User: The target is the cyclic nucleotide-binding domain-containing protein from Cyanobacteriota, and the binder is a 78-residue minibinder.
Target: MVVSQATRGRTPIELMVSQLDCETIALPTGATIYQRGAAAKAIYGVRRGIVELIDPEGEKTCFRSGEIFCYQDIVWHNGGHRSDAHALTPVEVLRLDRLRFMNLLHNHPTLALQLIGQQHERLREQRSSGTCCY
Starting binder: HSSLLDKAEREERYEEFLAFLQFIVDEENSERINYFIEVVAKLRDPETFEFSLESYEQTSDPRVKSVLKRIIDKFEKQ

Co-folded model of the target and the binder:
């Protein structure tokens, strides 16, 4: 519902990459992006490949090209990363620091709704298949 | 899809909505808060309206309650 009304503008990834300080990081399969408990100082987007997050209970969530992850660790947990994040394939990830993400969110308020909608679509698809998306 | 799964997914969206709202309010920047309210209300999203009503009844933070009241009022007035 929210996602369909907000899809006319730039996507979350397009908004991230438009930021001057957005960093692109290439990582091989199996590489660690961040570990559970480490300070959450940035958000990440998947430009290419698949990233897998594993929570303390072993639940797996996959993120693909065009998707943003770990923003919840900044927005409502205000602490460390809740999950381990690693490359399931060779990846290119975008990294945007906390301050830049906050400014982006304020300059584009629909980004919050896009992220909520994007997360819902991903989880619904993953739960329907019964597997991580790769 | 079971209705229990749909309810659980809705609850996750609600929790994220509350978190984003609190995050924006905690900056205490009135112009940015005003812009957020204006954009959200213009979307006319029924789920966002429902979340605003639910949160308004539950929130104890008067700053958040004020923002929610403004969102609700804009929805009701077109």
């Amino acid at each position: 519902m929210v996602v369909s009304q907000a899809t006319r503008g730039r996507t979350p990834i397009e908004l991230m990459v438009s930021q001057l300080d957005c960093e692109t990081i290439a990582l091989p399969t199996g590489a660690t992006i961040y570990q559970r408990g480490a300070a959450a100082k940035a958000i990440y987007g998947v430009r290419r490949g698949i990233v897998e997050l594993i929570d303390p209970e072993g639940e797996k969530t996959c993120f693909r090209s065009g998707e943003i992850f770990c923003y919840q660790d900044i927005v409502w947990h205000n602490g460390g990363h809740r999950s381990d994040a690693h490359a399931l394939t060779p990846v290119e990830v975008l990294r945007l620091d906390r301050l830049r993400f906050m400014n982006l969110l304020h300059n584009h308020p629909t980004l919050a709704l896009q992220l909520i909608g994007q997360q819902h679509e991903r989880l619904r698809e993953q739960r329907s298949s019964g597997t991580c998306c790769y | 899809h079971s209705s229990l799964l749909d309810k659980a997914e809705r609850e996750e969206r609600y929790e994220e909505f509350l978190a984003f709202l609190q995050f924006i309010v905690d900056e205490e920047n009135s112009e940015r808060i005003n812009y957020f309210i204006e954009v959200v209300a213009k979307l006319r999203d029924p789920e966002t309206f429902e979340f605003s009503l639910e949160s308004y009844e539950q929130t104890s933070d008067p700053r958040v309650k004020s923002v929610l009241k403004r969102i609700i009022d804009k929805f009701e007035k077109q």
No laboratory measurements stand behind any of this: the structures and the effects on binding are all computed predictions. The first mutant is R32->Q. What does R32 do, and what happens when it changes?

Expert: R32 sits on the binder's second helix, where its side chain hydrogen-bonds to the target's N103 and packs against the target's H106. The mutation is predicted to diminish binding, so the starting design remains the working design. The model no longer settles on a reliable placement for the mutant, so there are no new contacts to read. Glutamine is shorter than arginine and uncharged, which may cost the reach to N103 in this setting.

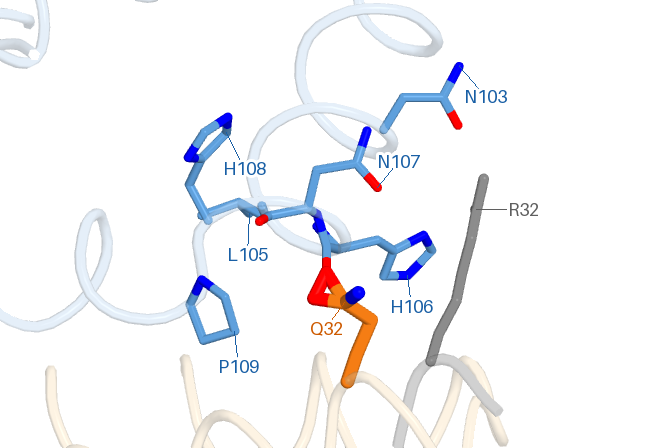
R32->Q in close-up, with the old side chain in gray, the new one in orange and target residues including N103 and H106 in blue. These views use one predicted model apiece and draw its polar contacts as dashes; a bond that most other predictions lack is treated as absent in the text.

User: Next is Y35->H, on the same helix. What is the tyrosine touching?

Expert: Y35 lies against the target's P109. Swapping it for histidine is predicted to be tolerated: computed binding hardly moves, and the working design stays as it is. H35 still packs on P109, and its side chain gains a hydrogen bond to the backbone of the target's H106. Elsewhere, the binder's E27 now also packs on the target's M102. A smaller, polar ring can apparently stand in for tyrosine here, but the additional contacts bring no clear predicted gain.

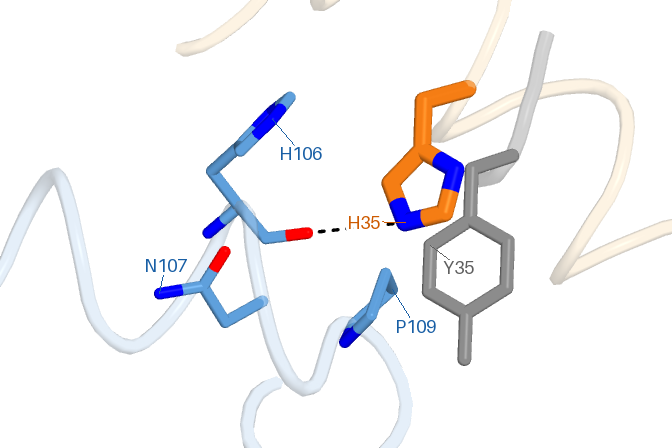
Y35->H in close-up, with the target's H106, N107 and P109.

User: And a double mutant, H1->Q/Y35->N? That takes the aromatic ring away altogether.

Expert: H1, in the loop at the start of the chain, has no steady contact with the target, while Y35 has its packing on P109. Predicted binding is again about level with the working design, which is kept. Q1 still has no steady contact, and N35 makes only slight contact with the target's H106 and P109. Meanwhile the binder's F17 picks up packing on the target's L113, which might offset the weaker contact at 35. The two mutations came together, so neither can be judged alone.

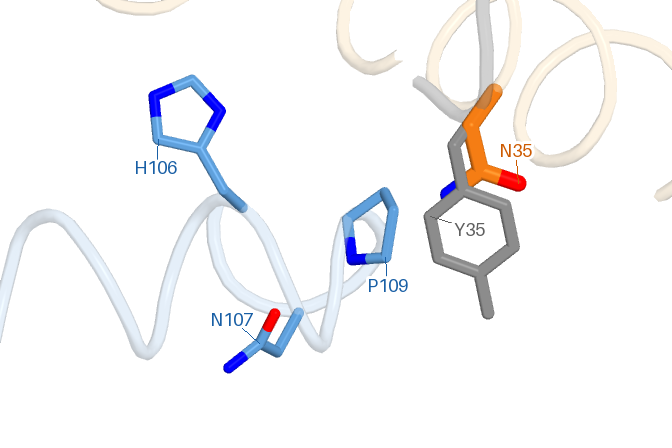
Y35->N in close-up, with the target's H106, N107 and P109.

User: Moving to the first helix: R13->W. What would the arginine be giving up?

Expert: R13 packs on the target's I116 and H120 and also hydrogen-bonds to H120. With tryptophan there, computed binding goes down, and the working design is unchanged. No trustworthy pose emerges for the mutant. Tryptophan is large and mostly nonpolar, so a plausible cost is the arginine's polar link to H120.

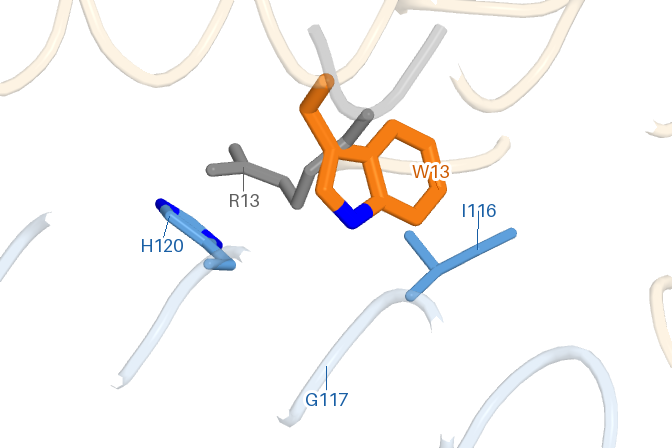
R13->W in close-up, with the target's I116, G117 and H120.

User: What about F23->K, further along that helix?

Expert: F23 packs into a nonpolar patch made by the target's V75, M102 and L105. Predicted binding is weaker with lysine, and the mutant is not carried forward. Its placement is too uncertain to assign contacts. The likely problem is polarity: a charged side chain is a poor match for three nonpolar neighbors.

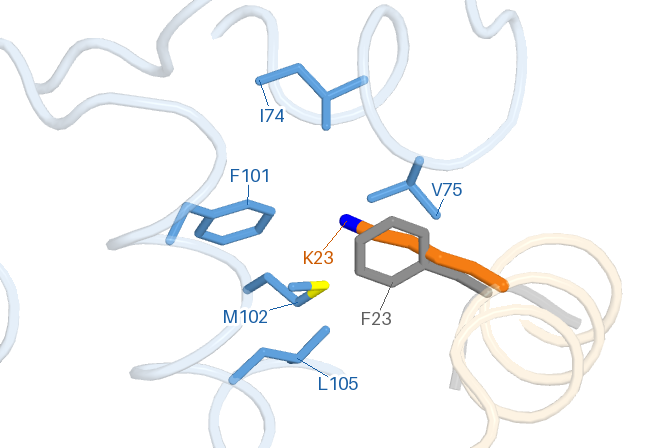
F23->K laid onto the earlier design's pose, with the target's I74, V75, F101, M102 and L105.

User: E27->Q is a subtle one, since the two side chains are nearly the same size. What does E27 do?

Expert: E27, at the end of the first helix, hydrogen-bonds to the target's H106 and packs on it. Even this small change is predicted to be damaging, so the working design keeps its glutamate. The mutant has no dependable pose. Since glutamine matches glutamate in size but lacks its negative charge, the charge itself probably matters here.

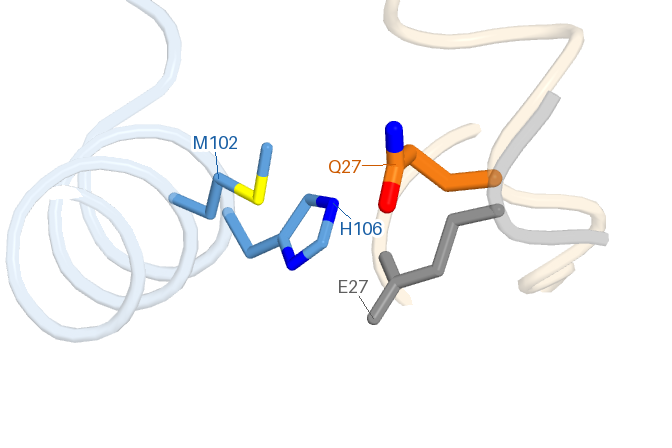
E27->Q in close-up, with the target's M102 and H106.

User: Now V40->I, on the second helix. Is V40 at the interface?

Expert: Only nearby: V40 makes no steady contact with the target. The mutation is predicted to boost binding by a large margin, and V40->I becomes part of the working design. I40 now packs on the target's P109 and L113, and the binder's F17 also packs on L113. Isoleucine is slightly larger than valine and just as nonpolar, so the extra bulk probably lets it fill space beside those two residues.

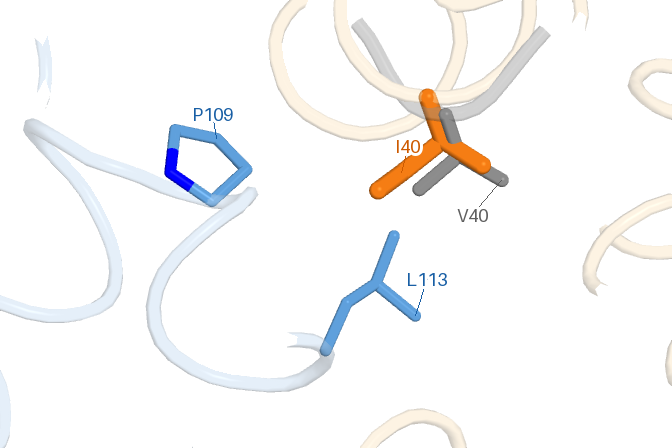
V40->I in close-up, with the target's P109 and L113.

User: On that new working design, consider E9->M/E12->L, which replaces two acids with nonpolar residues.

Expert: Both are on the first helix. E9 forms salt bridges with the target's R124 and R127 and packs on its H120; E12 packs on H120 as well. Computed binding goes down sharply, and both glutamates stay. The model finds no convincing pose for the pair. Removing two negative charges from a spot facing two arginines is the likely cause, though the separate share of each mutation is unknown.

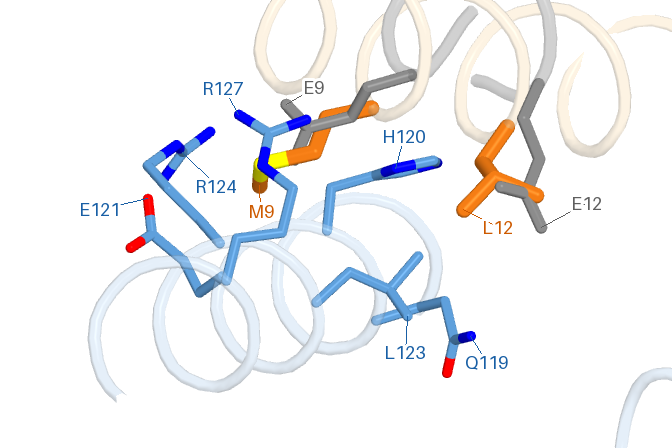
E9->M/E12->L laid onto the earlier design's pose, with target residues including H120, R124 and R127.

User: Then L4->D/F23->L. Position 23 comes up again, this time with another nonpolar residue.

Expert: L4, near the start of the first helix, has no steady contact with the target. F23 packs on the target's I74, V75, M102 and L105. The pair is predicted to be advantageous, a plain gain, and both mutations join the working design. D4 still touches nothing steadily, while L23 keeps its packing on V75 and M102 but loses I74 and L105. Leucine at least preserves the nonpolar match that lysine lacked. Fewer contacts do not explain a gain, however, and the pair leaves open which mutation supplies it.

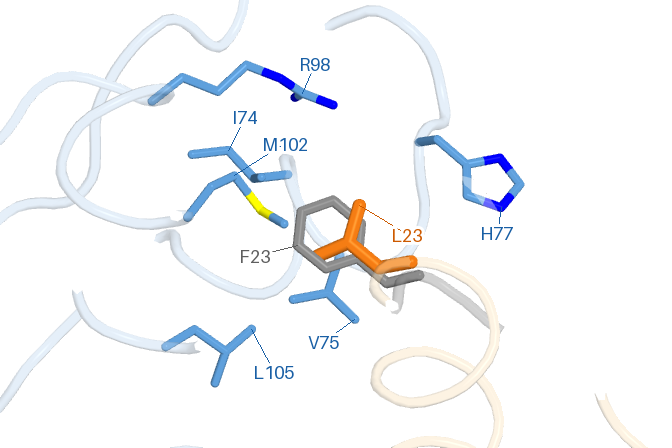
F23->L in close-up, with target residues including I74, V75, M102 and L105.

User: How does V39->S fare? It is a small residue for a small residue.

Expert: V39, on the second helix, packs on the target's P109. The change is predicted to be severely damaging, and the valine is retained. No confident placement comes out for S39. Serine is polar where valine is nonpolar, so it probably makes a weaker partner for the proline.

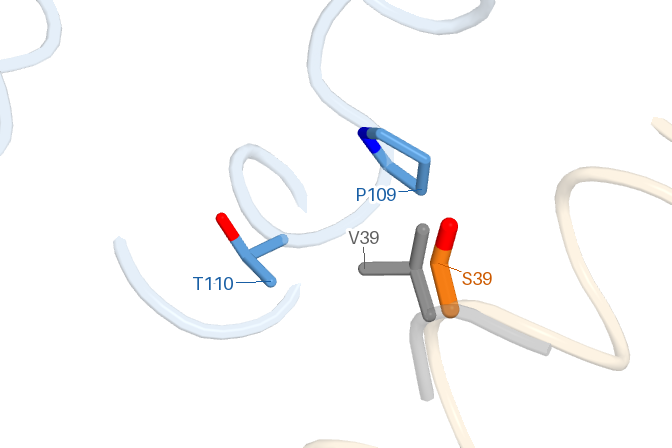
V39->S in close-up, with the target's P109 and T110.

User: Next, R32->T/F36->V, both on the second helix.

Expert: R32 still hydrogen-bonds to the target's N103 and packs on H106, and F36 packs on P109. Predicted binding is far weaker for this mutant, so neither mutation is adopted. Its pose is unreliable too. Threonine is shorter and uncharged, and valine has less surface than phenylalanine; either loss could contribute, and this pair cannot tell them apart.

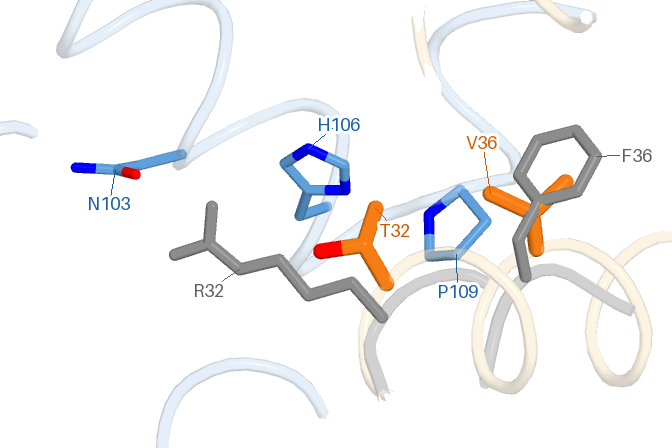
R32->T/F36->V laid onto the earlier design's pose, with the target's N103, H106 and P109.

User: Let's return to R32->Q by itself, now that the working design has changed around it.

Expert: The arginine's role is the same as before: a hydrogen bond to the target's N103 and packing on H106. Taken alone, the mutation is again predicted to diminish binding, this time by a large amount, and R32 stays. The mutant's placement remains unclear. As before, the shorter, uncharged side chain may fail to replace what arginine does in these surroundings.

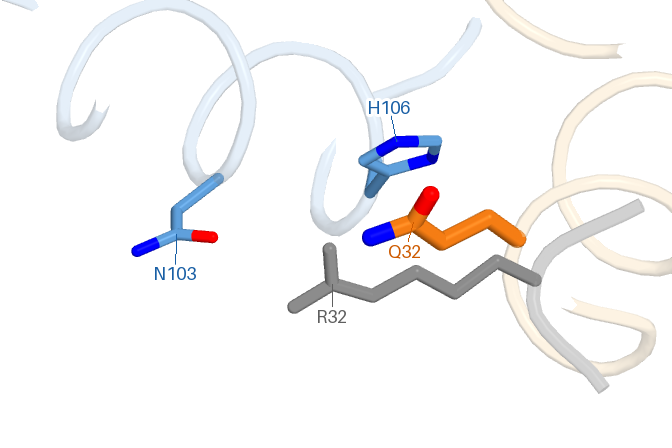
R32->Q laid onto the earlier design's pose, with the target's N103 and H106.

User: And S2->T/E27->K, which reverses a charge at position 27?

Expert: S2, in the first loop, has no steady contact with the target. E27 packs on the target's M102 and H106 and hydrogen-bonds to H106. Computed binding falls a long way, and the working design is kept. There is no pose solid enough to yield contacts. The two mutations are not separated, but a positive charge at 27 is a likely culprit, since merely neutralizing that glutamate was already predicted to hurt.

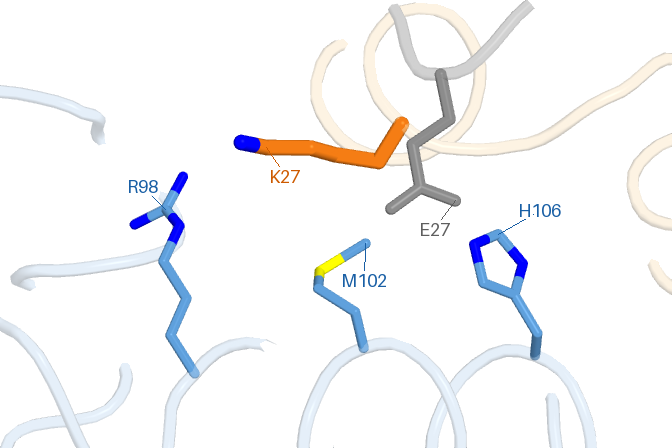
E27->K laid onto the earlier design's pose, with the target's R98, M102 and H106.

User: Y35->F/K65->R looks conservative at both positions. Does it behave that way?

Expert: Y35 packs on the target's P109, while K65, on the fourth helix, has no steady contact with the target. Despite the modest chemistry, this mutant is predicted to be highly damaging, and it is dropped. The model gives it no reliable pose. The contacts do not explain the result: position 35 accepted histidine and, in a pair, asparagine, and K65 lies outside the interface. Which mutation is responsible stays open.

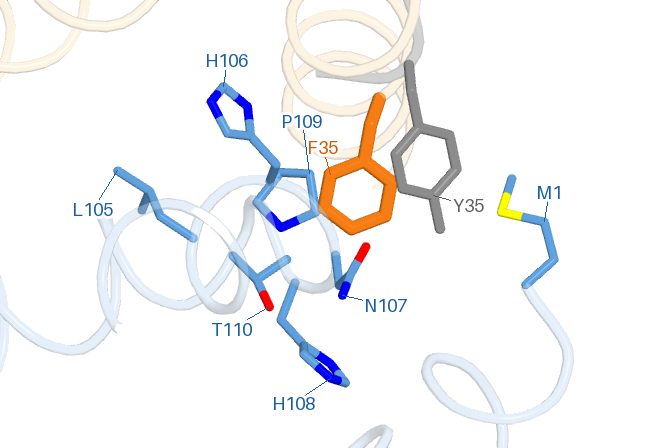
Y35->F laid onto the earlier design's pose, with target residues including H106 and P109.

User: What about A19->V/R32->Y?

Expert: A19, on the first helix, packs on the target's W76, and R32 has its hydrogen bond to N103 and packing on H106. Predicted binding drops heavily, so both original residues remain. Again the pose is not dependable. Tyrosine lacks arginine's positive charge and valine is bulkier than alanine beside W76; either may contribute, but the pair does not say which.

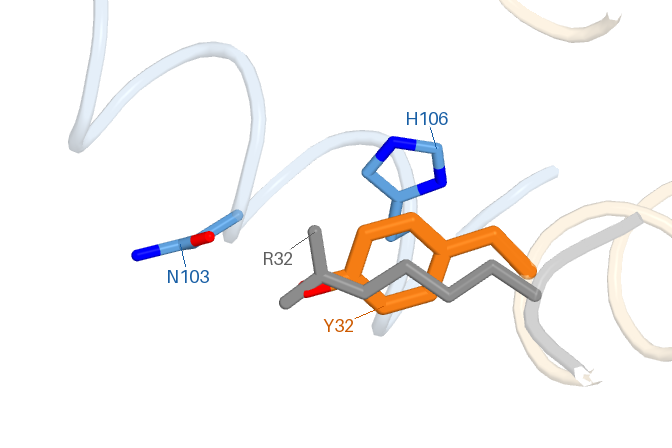
R32->Y laid onto the earlier design's pose, with the target's N103 and H106.

User: R13->W once more, on the current working design. Does the new background change the picture?

Expert: R13 still packs on the target's I116 and H120, with its hydrogen bond to H120. Tryptophan is again predicted to be damaging, and R13 is kept. This time the pose is clear: W13 packs on the target's V2, L113, I116 and H120, but the hydrogen bond is gone. Broader packing evidently doesn't make up the difference in the prediction, which suggests that the arginine's polar contact is worth more.

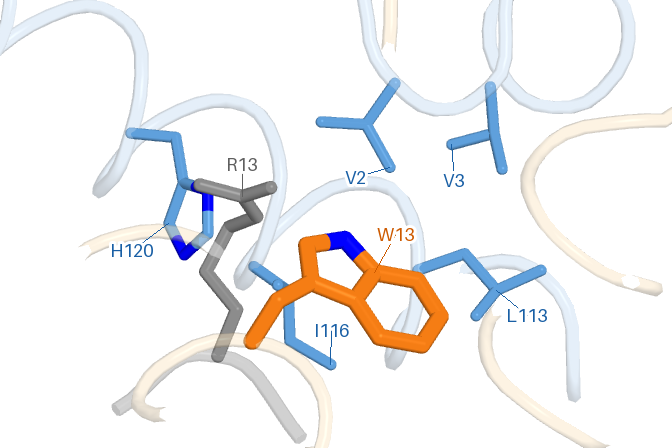
R13->W in close-up, with target residues including V2, L113, I116 and H120.

User: Now E16->I/F20->K, two neighbors one turn apart on the first helix.

Expert: E16 hydrogen-bonds to the target's Y71 and packs on Y71 and I116. F20 is buried more broadly, against Y71, V75, L105, A112, L115 and I116. The mutant is predicted to bind far more weakly, and the working design stands. No credible pose is found. Lysine would put a charge into a largely nonpolar pocket, and isoleucine cannot make E16's side-chain hydrogen bond; the separate costs are not known.

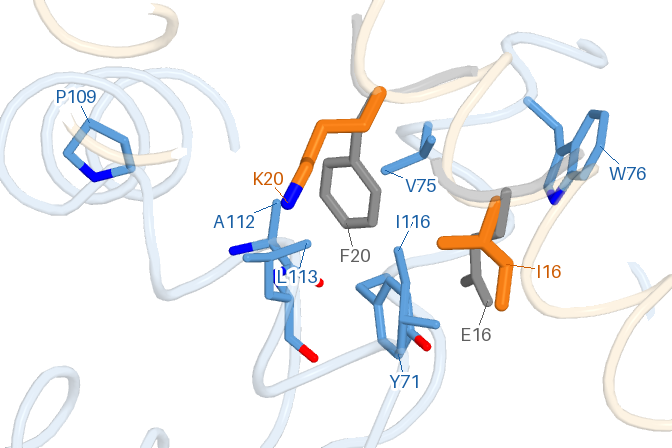
E16->I/F20->K laid onto the earlier design's pose, with target residues including Y71, V75, A112 and I116.

User: And E28->S/R32->Q, which pairs the glutamine with a change in the nearby loop?

Expert: E28, in the loop after the first helix, has no steady contact with the target; R32 has its usual contacts with N103 and H106. The pair is predicted to boost binding greatly, and both mutations enter the working design. S28 and Q32 each hydrogen-bond to the target's H106, and Q32 packs on it too. The binder's E27 shifts to a salt bridge with the target's R98, giving up its side-chain contacts with H106, and D45 packs on V2. I24 loses its packing on H106. Two small polar side chains probably share H106 well, freeing E27 for the arginine. R32->Q alone was predicted to hurt, so the benefit depends on its setting; E28->S alone is untested.

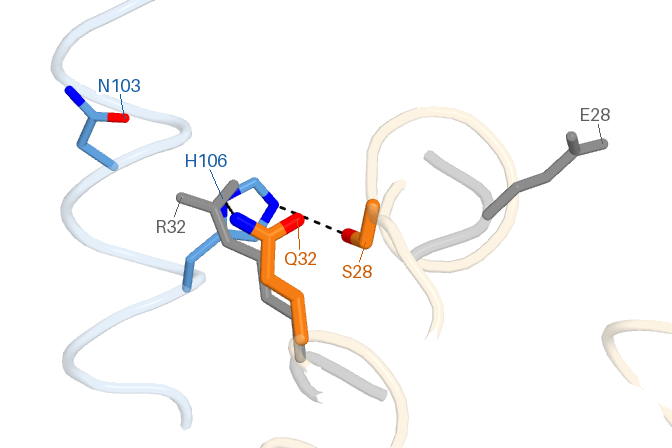
E28->S/R32->Q in close-up, with the target's N103 and H106.

User: Which design is the overall best, then?

Expert: It is this last working design, carrying L4->D, F23->L, E28->S, R32->Q and V40->I. Its predicted binding is far stronger than that of the starting design, and its modelled interface is confident.
Final binder: HSSDLDKAEREERYEEFLAFLQLIVDESNSEQINYFIEVIAKLRDPETFEFSLESYEQTSDPRVKSVLKRIIDKFEKQ

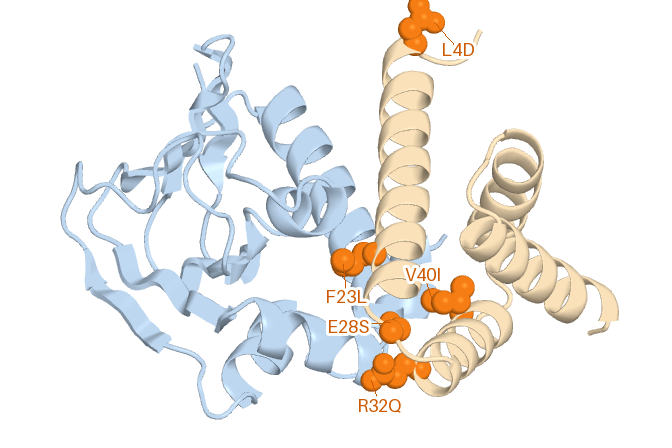
The whole final complex, with the target in pale blue, the binder in pale orange and the side chains that differ from the start as orange spheres.

User: So what does this target want from a binder?

Expert: The predictions favor a first helix with acids at one end and nonpolar side chains further along. D6 and E9 form salt bridges with the target's R124 and R127, and swapping E9 and E12 together for nonpolar residues is costly. R13 should keep its hydrogen bond to H120; tryptophan is worse in both backgrounds.

F20 and L23 meet the target's nonpolar patch around V75. Lysine at 23 is unfavorable, and lysine at 20 looks so too, though it was tried only alongside E16->I. E27 should stay acidic: glutamine hurts, and so does the pair containing lysine. In the final model it pairs with the target's R98.

On the second helix, V39 and I40 suit the target's P109, with I40 also reaching L113. The predictions favor nonpolar side chains here, and serine at 39 is a poor choice. F36 packs there too, but it was changed only together with R32. Position 35 is more permissive, though the poor result for the pair with phenylalanine is unexplained.

Around the target's H106, residues 28 and 32 are best chosen together. Glutamine at 32 is favored with serine at 28, and disfavored with the original glutamate there. The broader lesson is to match charge with opposite charge and nonpolar with nonpolar, and to retest a mutation when its neighbors change.